Biochemist: The target is a bacterial four helix bundle protein.

Target sequence: MFQFENLIVWQKSIDYADRIYDLTDRFPRDEKFGLTAQLRRAAVSISSNIAEGDGRTSKTDHARFIEIAYGSLMETISQVTLAARRQWLSDDELAKLRHAAEEIARMLSGLRRSILAPSNKQ

Starting antibody Fv, numbered sequentially along each chain: VH: DVQLKQSGPGLVQPSQSLSITCTVSGFSLTSSDIHWVRQSPGKGLEWLGVIFYDGSTFYNAAFISRLTISKDNSKSQVFFKMNSLQANDTGIYYCGRQENWQGLDYWGQGTSVTVSS VL: DIQMTQTTSSLSASLGDRVTISCRASQDIIDALNWYQQKPDGTVKLLIYYTDDLESGVPSRFSGSGSGTDYSLTISNLEQEDIATYFCQQALLISTTFGGGTKLEIK

Co-folded model of the target and the binder:
Amino acid sequence: MFQFENLIVWQKSIDYADRIYDLTDRFPRDEKFGLTAQLRRAAVSISSNIAEGDGRTSKTDHARFIEIAYGSLMETISQVTLAARRQWLSDDELAKLRHAAEEIARMLSGLRRSILAPSNKQ
Amino acid sequence: DVQLKQSGPGLVQPSQSLSITCTVSGFSLTSSDIHWVRQSPGKGLEWLGVIFYDGSTFYNAAFISRLTISKDNSKSQVFFKMNSLQANDTGIYYCGRQENWQGLDYWGQGTSVTVSS
Amino acid sequence: DIQMTQTTSSLSASLGDRVTISCRASQDIIDALNWYQQKPDGTVKLLIYYTDDLESGVPSRFSGSGSGTDYSLTISNLEQEDIATYFCQQALLISTTFGGGTKLEIK
């Protein structure tokens, strides 16, 4: 068991990406190399950057990967909003994704803040 | 509408196995994670493990050698099995649902387990 | 593992009082803190998740606060139905842990 696997935010980012894979299976075939590919790549990037940041010894590097994860999360929200406008996602499906993303965003922001906080080892 | 119903109370002899079934209604086991927590006079609330929506599991390290959690999605049932019970395993065992990030929003009624010393 | 400490195990207060229950984590838990109410009959109810978000159906006299390692549950205008034991829980890790509980009684 790698240390990052015990982080709830990592597990929930995997769940988020898994849901996006399920939902994008229904996107138009013409989007296979368009929005489908872009959205899946952004979704996977969230969990990948959480895991990569955990492998860094520098606090500055760790925080930078958490910022990248956050940016990828925001990218998925922009893309699923477009998909809902195209009626490729229902309003209910979009609402559930947004709710999950809001929780992940809070935890990523908190994690970055915690990484950059001064040590109290004195 | 959401309910988690646990099998009845258990009287268990030392070194025997404990089995509890958590039967759920009002939601699908394919969209929720089910946690197991016990309460004992000496240790309060203690998390034991989780079975995720996809069937994967994560156990408290102190219990991993003797705990198995499984489920049957079509029967809406989650199965808890713990081996080699000792007197300090006496307590109330709960199943609890986590659907989002909102903690354990619904709990079973608890299964009282007594392990004679 | 992350240790969760509720140093006050028992607390007495009068109806109408403002009561604060404290919870401390052994490390920064990044606001991932939930509060539960356990009634004397054993029924457990989620009150607050992620430090300060009220669960649906929970009265607004309950509120949560804190950050880092220090968190609090506040009950304003204490009512008879608030007799219970209150537990905090860190939800930063999948291997979640609970505080020892604070039993609230009305004197």

Structural biologist: All structures and binding outcomes here are computed, and none has been tested experimentally.

Biochemist: With H: and L: marking our heavy and light chains, and target residues unprefixed, what is expected of L:Y50K+L:S95G relative to the start?

Structural biologist: Binding is likely much impaired, and no reliable pose emerges. Originally, L:Tyr50 in CDR-L2 lies against Arg106 and Met107, while L:Ser95 in CDR-L3 hydrogen-bonds to Asn6. Lysine would put positive charge near an arginine, and glycine removes a hydroxyl, so either could be responsible.

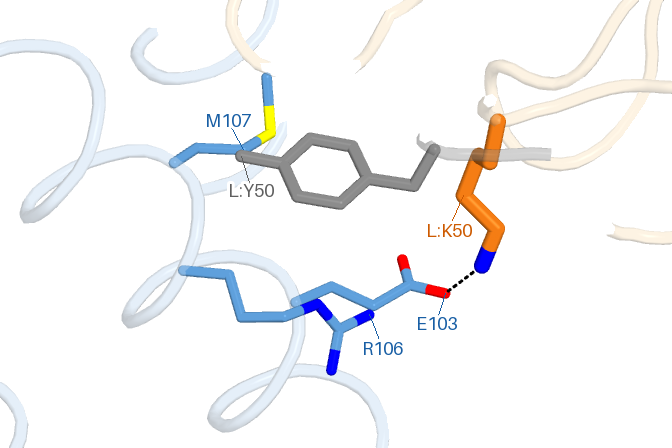
L:Y50K near Glu103, Arg106 and Met107, with the old side chain gray, the new one orange and target residues blue. Here and below, any dashes link polar atoms that lie close in one sampled model; the description keeps to bonds found in a majority of the models.

Biochemist: How would you describe the impact of H:F52E+L:D28H+L:I30L?

Structural biologist: Strongly negative, most likely, with the antibody's placement left uncertain. In the start, H:Phe52 in CDR-H2 rests on Gln11. In CDR-L1, L:Asp28 hydrogen-bonds to Ser114, and L:Ile30 covers Gly110, Leu111 and Ser114. Charge and shape change at both patches, so I cannot single out a cause.

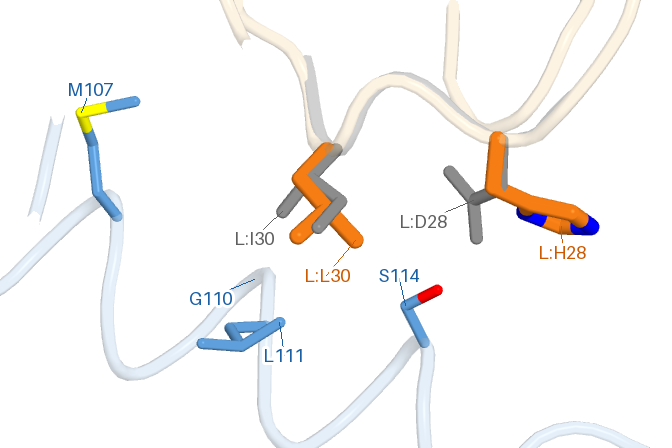
L:I30L and L:D28H laid onto the earlier pose, near Gly110, Leu111 and Ser114.

Biochemist: Does L:I94V favour binding or disfavour it?

Structural biologist: The prediction favours it, making this the best design so far. Valine keeps this CDR-L3 position's backbone hydrogen bonds to Asn6 and its packing with Asn6 and Gln11, but gives up Ile8. The smaller branched side chain may fit more easily, though the contacts alone do not explain the gain.

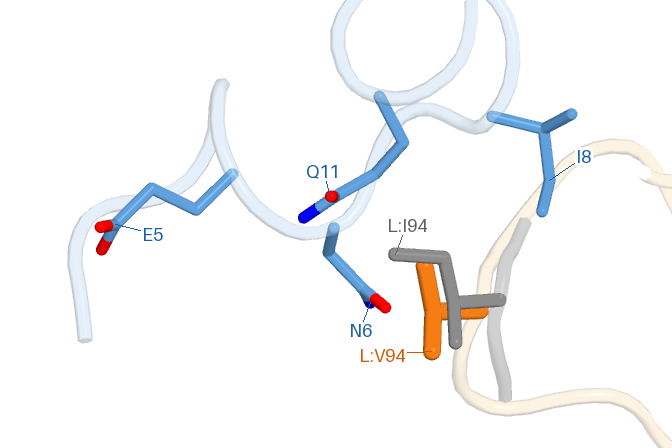
L:I94V beside Asn6, Ile8 and Gln11.

Biochemist: Give me a call on H:Y53H+H:Q102R: keep, cut, or indifferent?

Structural biologist: Keep both; predicted binding improves. In CDR-H3, H:Gln102 hydrogen-bonds to Glu103, whereas the longer, positive arginine forms a salt bridge there and also hydrogen-bonds to His99. In CDR-H2, H:Tyr53 only grazes Asp15 and Asp18, and histidine just brushes Asp15. Charge pairing is a plausible explanation, but neither edit appears alone.

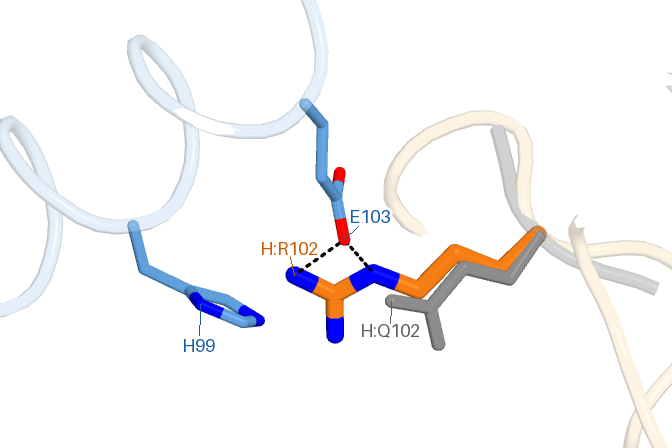
H:Q102R with His99 and Glu103.

Biochemist: Suppose someone swapped in L:Y50F. Would that be an upgrade?

Structural biologist: No, more of a wash in the prediction, so tyrosine stays. Both rings pack on Met107, and both residues hydrogen-bond to Arg106 through their own backbone. Other packing shifts from Glu103 to Arg106, and L:Ile30 loses touch with Ser114. The hydroxyl seems dispensable.

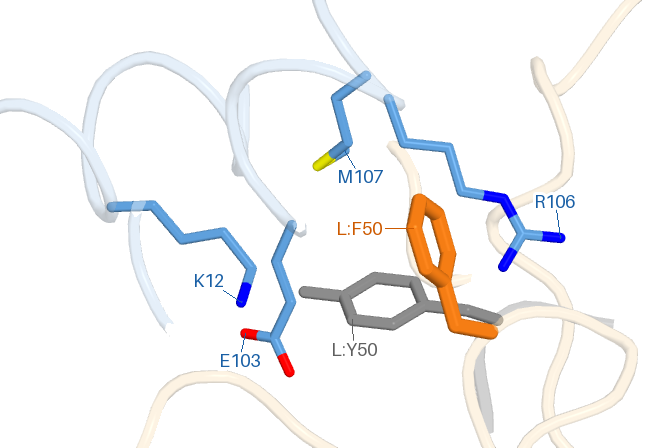
L:Y50F among Glu103, Arg106 and Met107.

Biochemist: What do you expect from L:D28N+L:Y50W+L:L92P against the best design so far?

Structural biologist: Probably far weaker binding, and the model settles on no trustworthy arrangement. The edits disturb L:Asp28's bond to Ser114, L:Tyr50's packing, and the backbone pairing of L:Leu92 with Ile8. Asparagine removes a charge, tryptophan adds bulk, and proline restricts the backbone and lacks an amide hydrogen. Any of these might contribute.

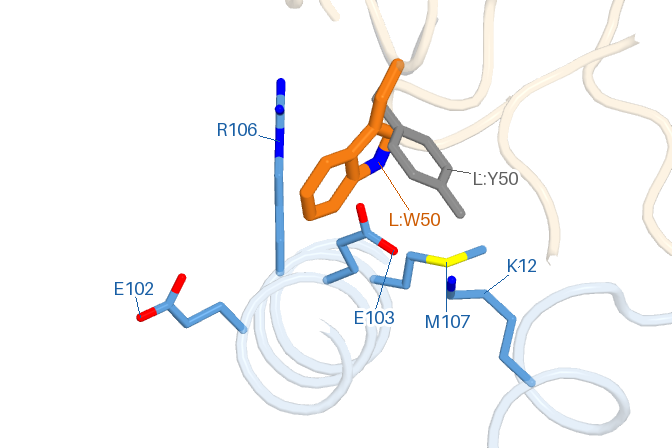
L:Y50W laid onto the earlier pose, near Glu103, Arg106 and Met107.

Biochemist: What impact does L:A32L have?

Structural biologist: Positive, most likely, and it carries forward. L:Ala32 in CDR-L1 makes no lasting target contact, while leucine reaches Met107. Covering that nonpolar side chain probably accounts for the gain, even though L:Ile30 slips off Ser114.

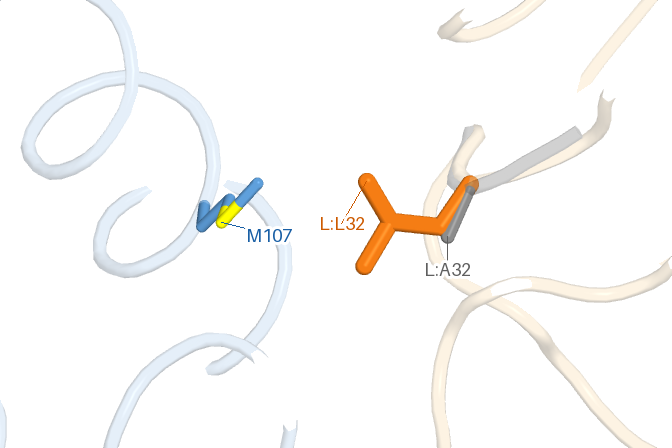
L:A32L beside Met107.

Biochemist: Does L:D28T+L:I30W help binding or hinder it?

Structural biologist: It is predicted to hinder it greatly. Threonine barely reaches Ser114, losing aspartate's hydrogen bond. Tryptophan keeps Leu111 and adds Leu7 and Ser114, but leaves Gly110. Elsewhere, L:Asp31 gains a salt bridge with Arg113 and L:Leu92 meets Leu7. The lost bond or the large ring's fit may outweigh these additions; new contacts need not mean a better design.

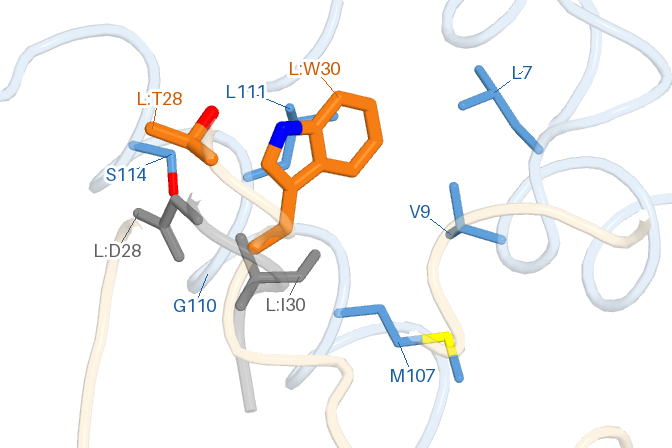
L:I30W and L:D28T near Leu7, Gly110, Leu111 and Ser114.

Biochemist: Your call on H:F52L+L:D53E+L:S95T?

Structural biologist: Keep all three; modelled binding improves. Threonine preserves serine's hydrogen bonds to Asn6 and adds packing, plausibly through its extra methyl. H:Phe52 has no stable contact by now, and leucine only skims Gln11. In CDR-L2, glutamate trades L:Asp53's salt bridge with Arg106 for a faint touch. Meanwhile H:His53 gains a hydrogen bond to Asp15, and H:Phe58 picks up Glu5. The credit belongs to the combination.

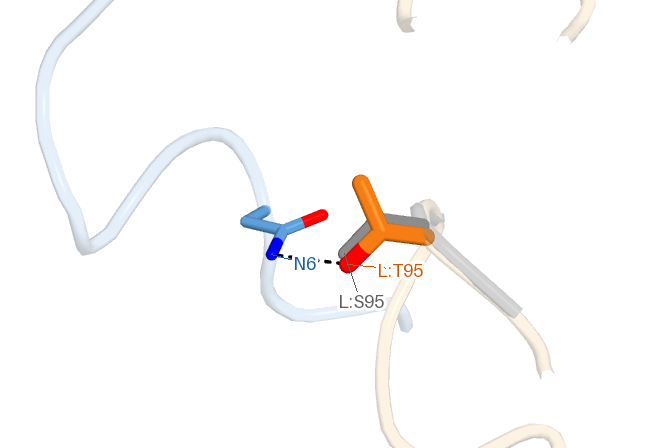
L:S95T beside Asn6.

Biochemist: Would H:E99Y+L:L93K be an upgrade?

Structural biologist: No, predicted binding is about level, so neither is adopted. Position H:99 in CDR-H3 has no persistent target contact with either residue. In CDR-L3, lysine lies against Asn6 as L:Leu93 does, perhaps using the nonpolar stretch of its side chain.

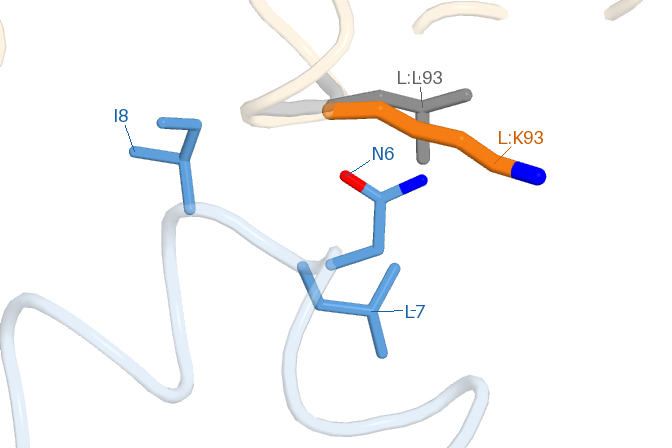
L:L93K near Asn6, Leu7 and Ile8.

Biochemist: Give me the expected outcome of H:F58P+L:I30P+L:L32I.

Structural biologist: Likely impaired relative to the best design so far. H:Phe58 in CDR-H2 spans Met1, Glu5 and Asn6, but proline retains only Met1. Proline at L:30 holds Gly110 and Leu111 and adds Ser114, while isoleucine at L:32 still meets Met107. Losing the ring's broad coverage could be the cost, as could backbone strain from the prolines.

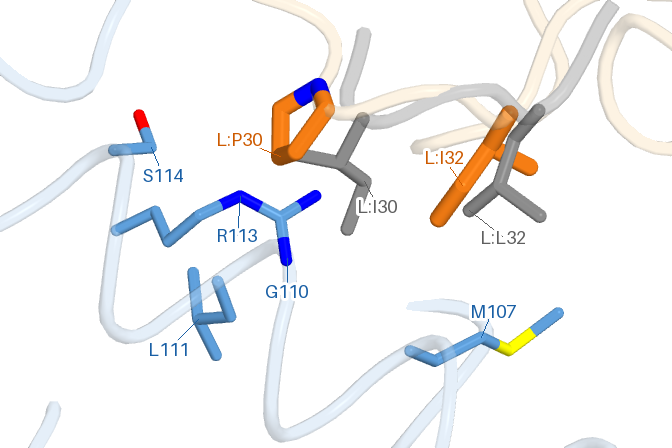
L:I30P and L:L32I near Met107, Gly110, Leu111 and Ser114.

Biochemist: How would you describe the effect of H:N100D?

Structural biologist: Negligible, most likely, so asparagine remains. This CDR-H3 residue hydrogen-bonds to Lys12 through its backbone either way. Aspartate might seem a natural partner for lysine, but no salt bridge appears.

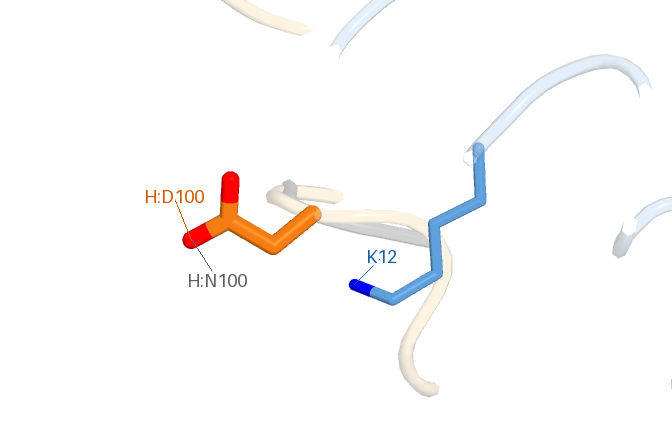
H:N100D beside Lys12.

Biochemist: Is L:A91Q favourable or unfavourable?

Structural biologist: Neither, the prediction suggests, and we retain alanine. Both residues make only glancing contact with Ile8 from CDR-L3, and the longer polar side chain finds no target partner.

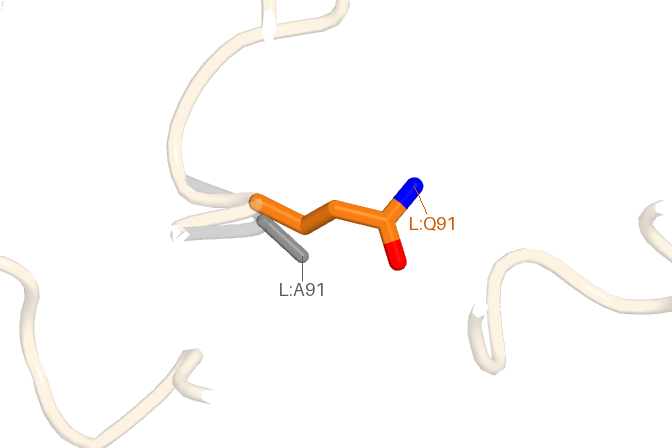
Close-up of L:A91Q, with no target residue near enough to draw.

Biochemist: Keep, cut, or indifferent on H:I34V?

Structural biologist: Indifferent; computed binding is flat, so isoleucine stays. Neither side chain at this CDR-H1 position engages the target consistently, which may be why losing one carbon matters little.

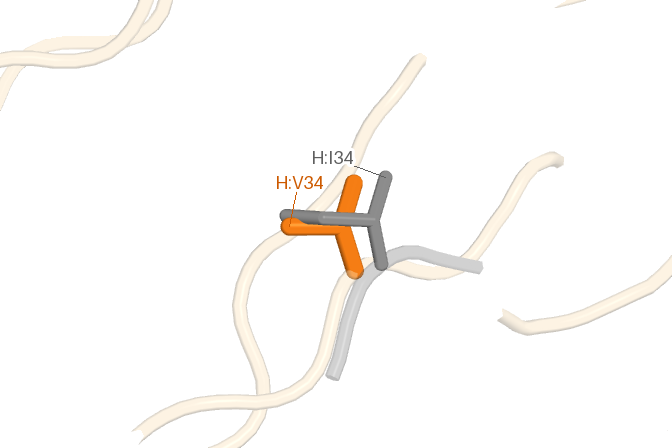
Close-up of H:I34V, with no target residue in range to draw.

Biochemist: Suppose we take H:L104I+L:L93K. An upgrade?

Structural biologist: No, the model calls it roughly even, and we leave both out. Neither leucine nor isoleucine at H:104 in CDR-H3 holds a target contact, and lysine at L:93 again preserves the packing on Asn6.

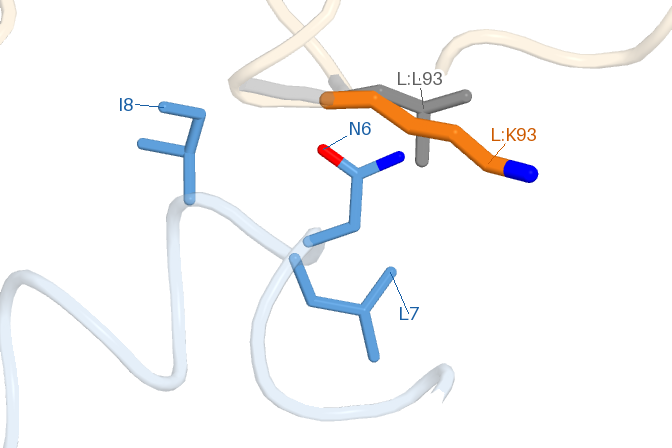
L:L93K alongside Asn6, Leu7 and Ile8.

Biochemist: What is the expected outcome of H:E99Y alone?

Structural biologist: Likely comparable to the best design so far, so glutamate stays. Neither acid nor ring makes steady contact with the target, consistent with the level result when this edit accompanies L:L93K.

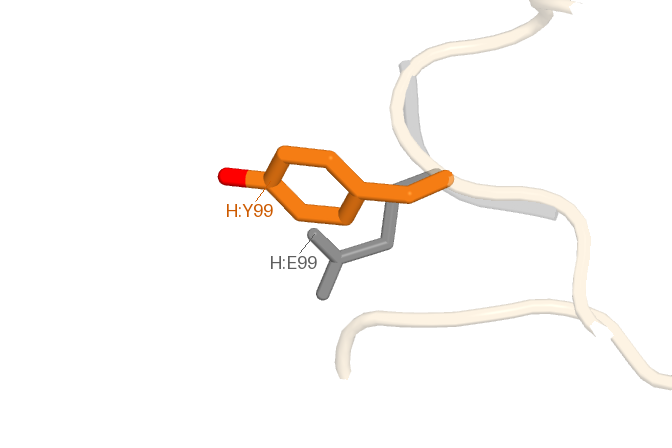
Close-up of H:E99Y, with no target residue close enough to show.

Biochemist: Which design is best overall?

Structural biologist: The one carrying H:F52L+H:Y53H+H:Q102R+L:A32L+L:D53E+L:I94V+L:S95T. It is predicted to bind far better than the start, with a confidently modelled interface.

Final sequence: VH: DVQLKQSGPGLVQPSQSLSITCTVSGFSLTSSDIHWVRQSPGKGLEWLGVILHDGSTFYNAAFISRLTISKDNSKSQVFFKMNSLQANDTGIYYCGRQENWRGLDYWGQGTSVTVSS VL: DIQMTQTTSSLSASLGDRVTISCRASQDIIDLLNWYQQKPDGTVKLLIYYTDELESGVPSRFSGSGSGTDYSLTISNLEQEDIATYFCQQALLVTTTFGGGTKLEIK

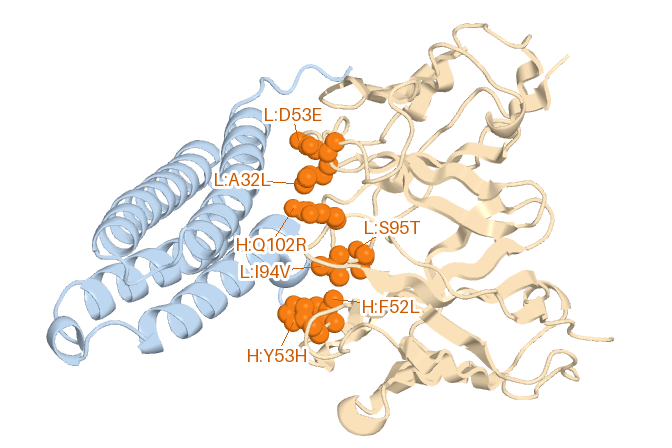
The whole final complex, with the target pale blue, the binder pale orange and side chains that differ from the start as orange spheres.

Biochemist: What does this target want from a binder?

Structural biologist: The predictions favour a CDR-L3 whose backbone pairs with Asn6 and Ile8 through L:Val94 and L:Leu92. Compact valine suits L:94, a small hydroxyl side chain at L:95 bonds to Asn6, and H:Phe58 spreads its ring over Met1, Glu5 and Asn6.

On the helices, they favour nonpolar cover: leucine at L:32 and tyrosine or phenylalanine at L:50 over Met107, L:Ile30 over Gly110 and Leu111, and H:Trp101 across Ile8, Gln11 and Lys12. Polar partners complete the interface, with H:Arg102 at Glu103 and His99, H:His53 and H:Trp101 at Asp15, L:Asp52 at Arg106, and L:Asp28 at Ser114.

They discourage the combinations that replace L:Asp28 or L:Ile30, put lysine or tryptophan at L:50, or introduce proline at L:92 or H:58, although none of those edits is isolated. The substitutions tried at H:34, H:99, H:100, H:104, L:91 and L:93 make little predicted difference.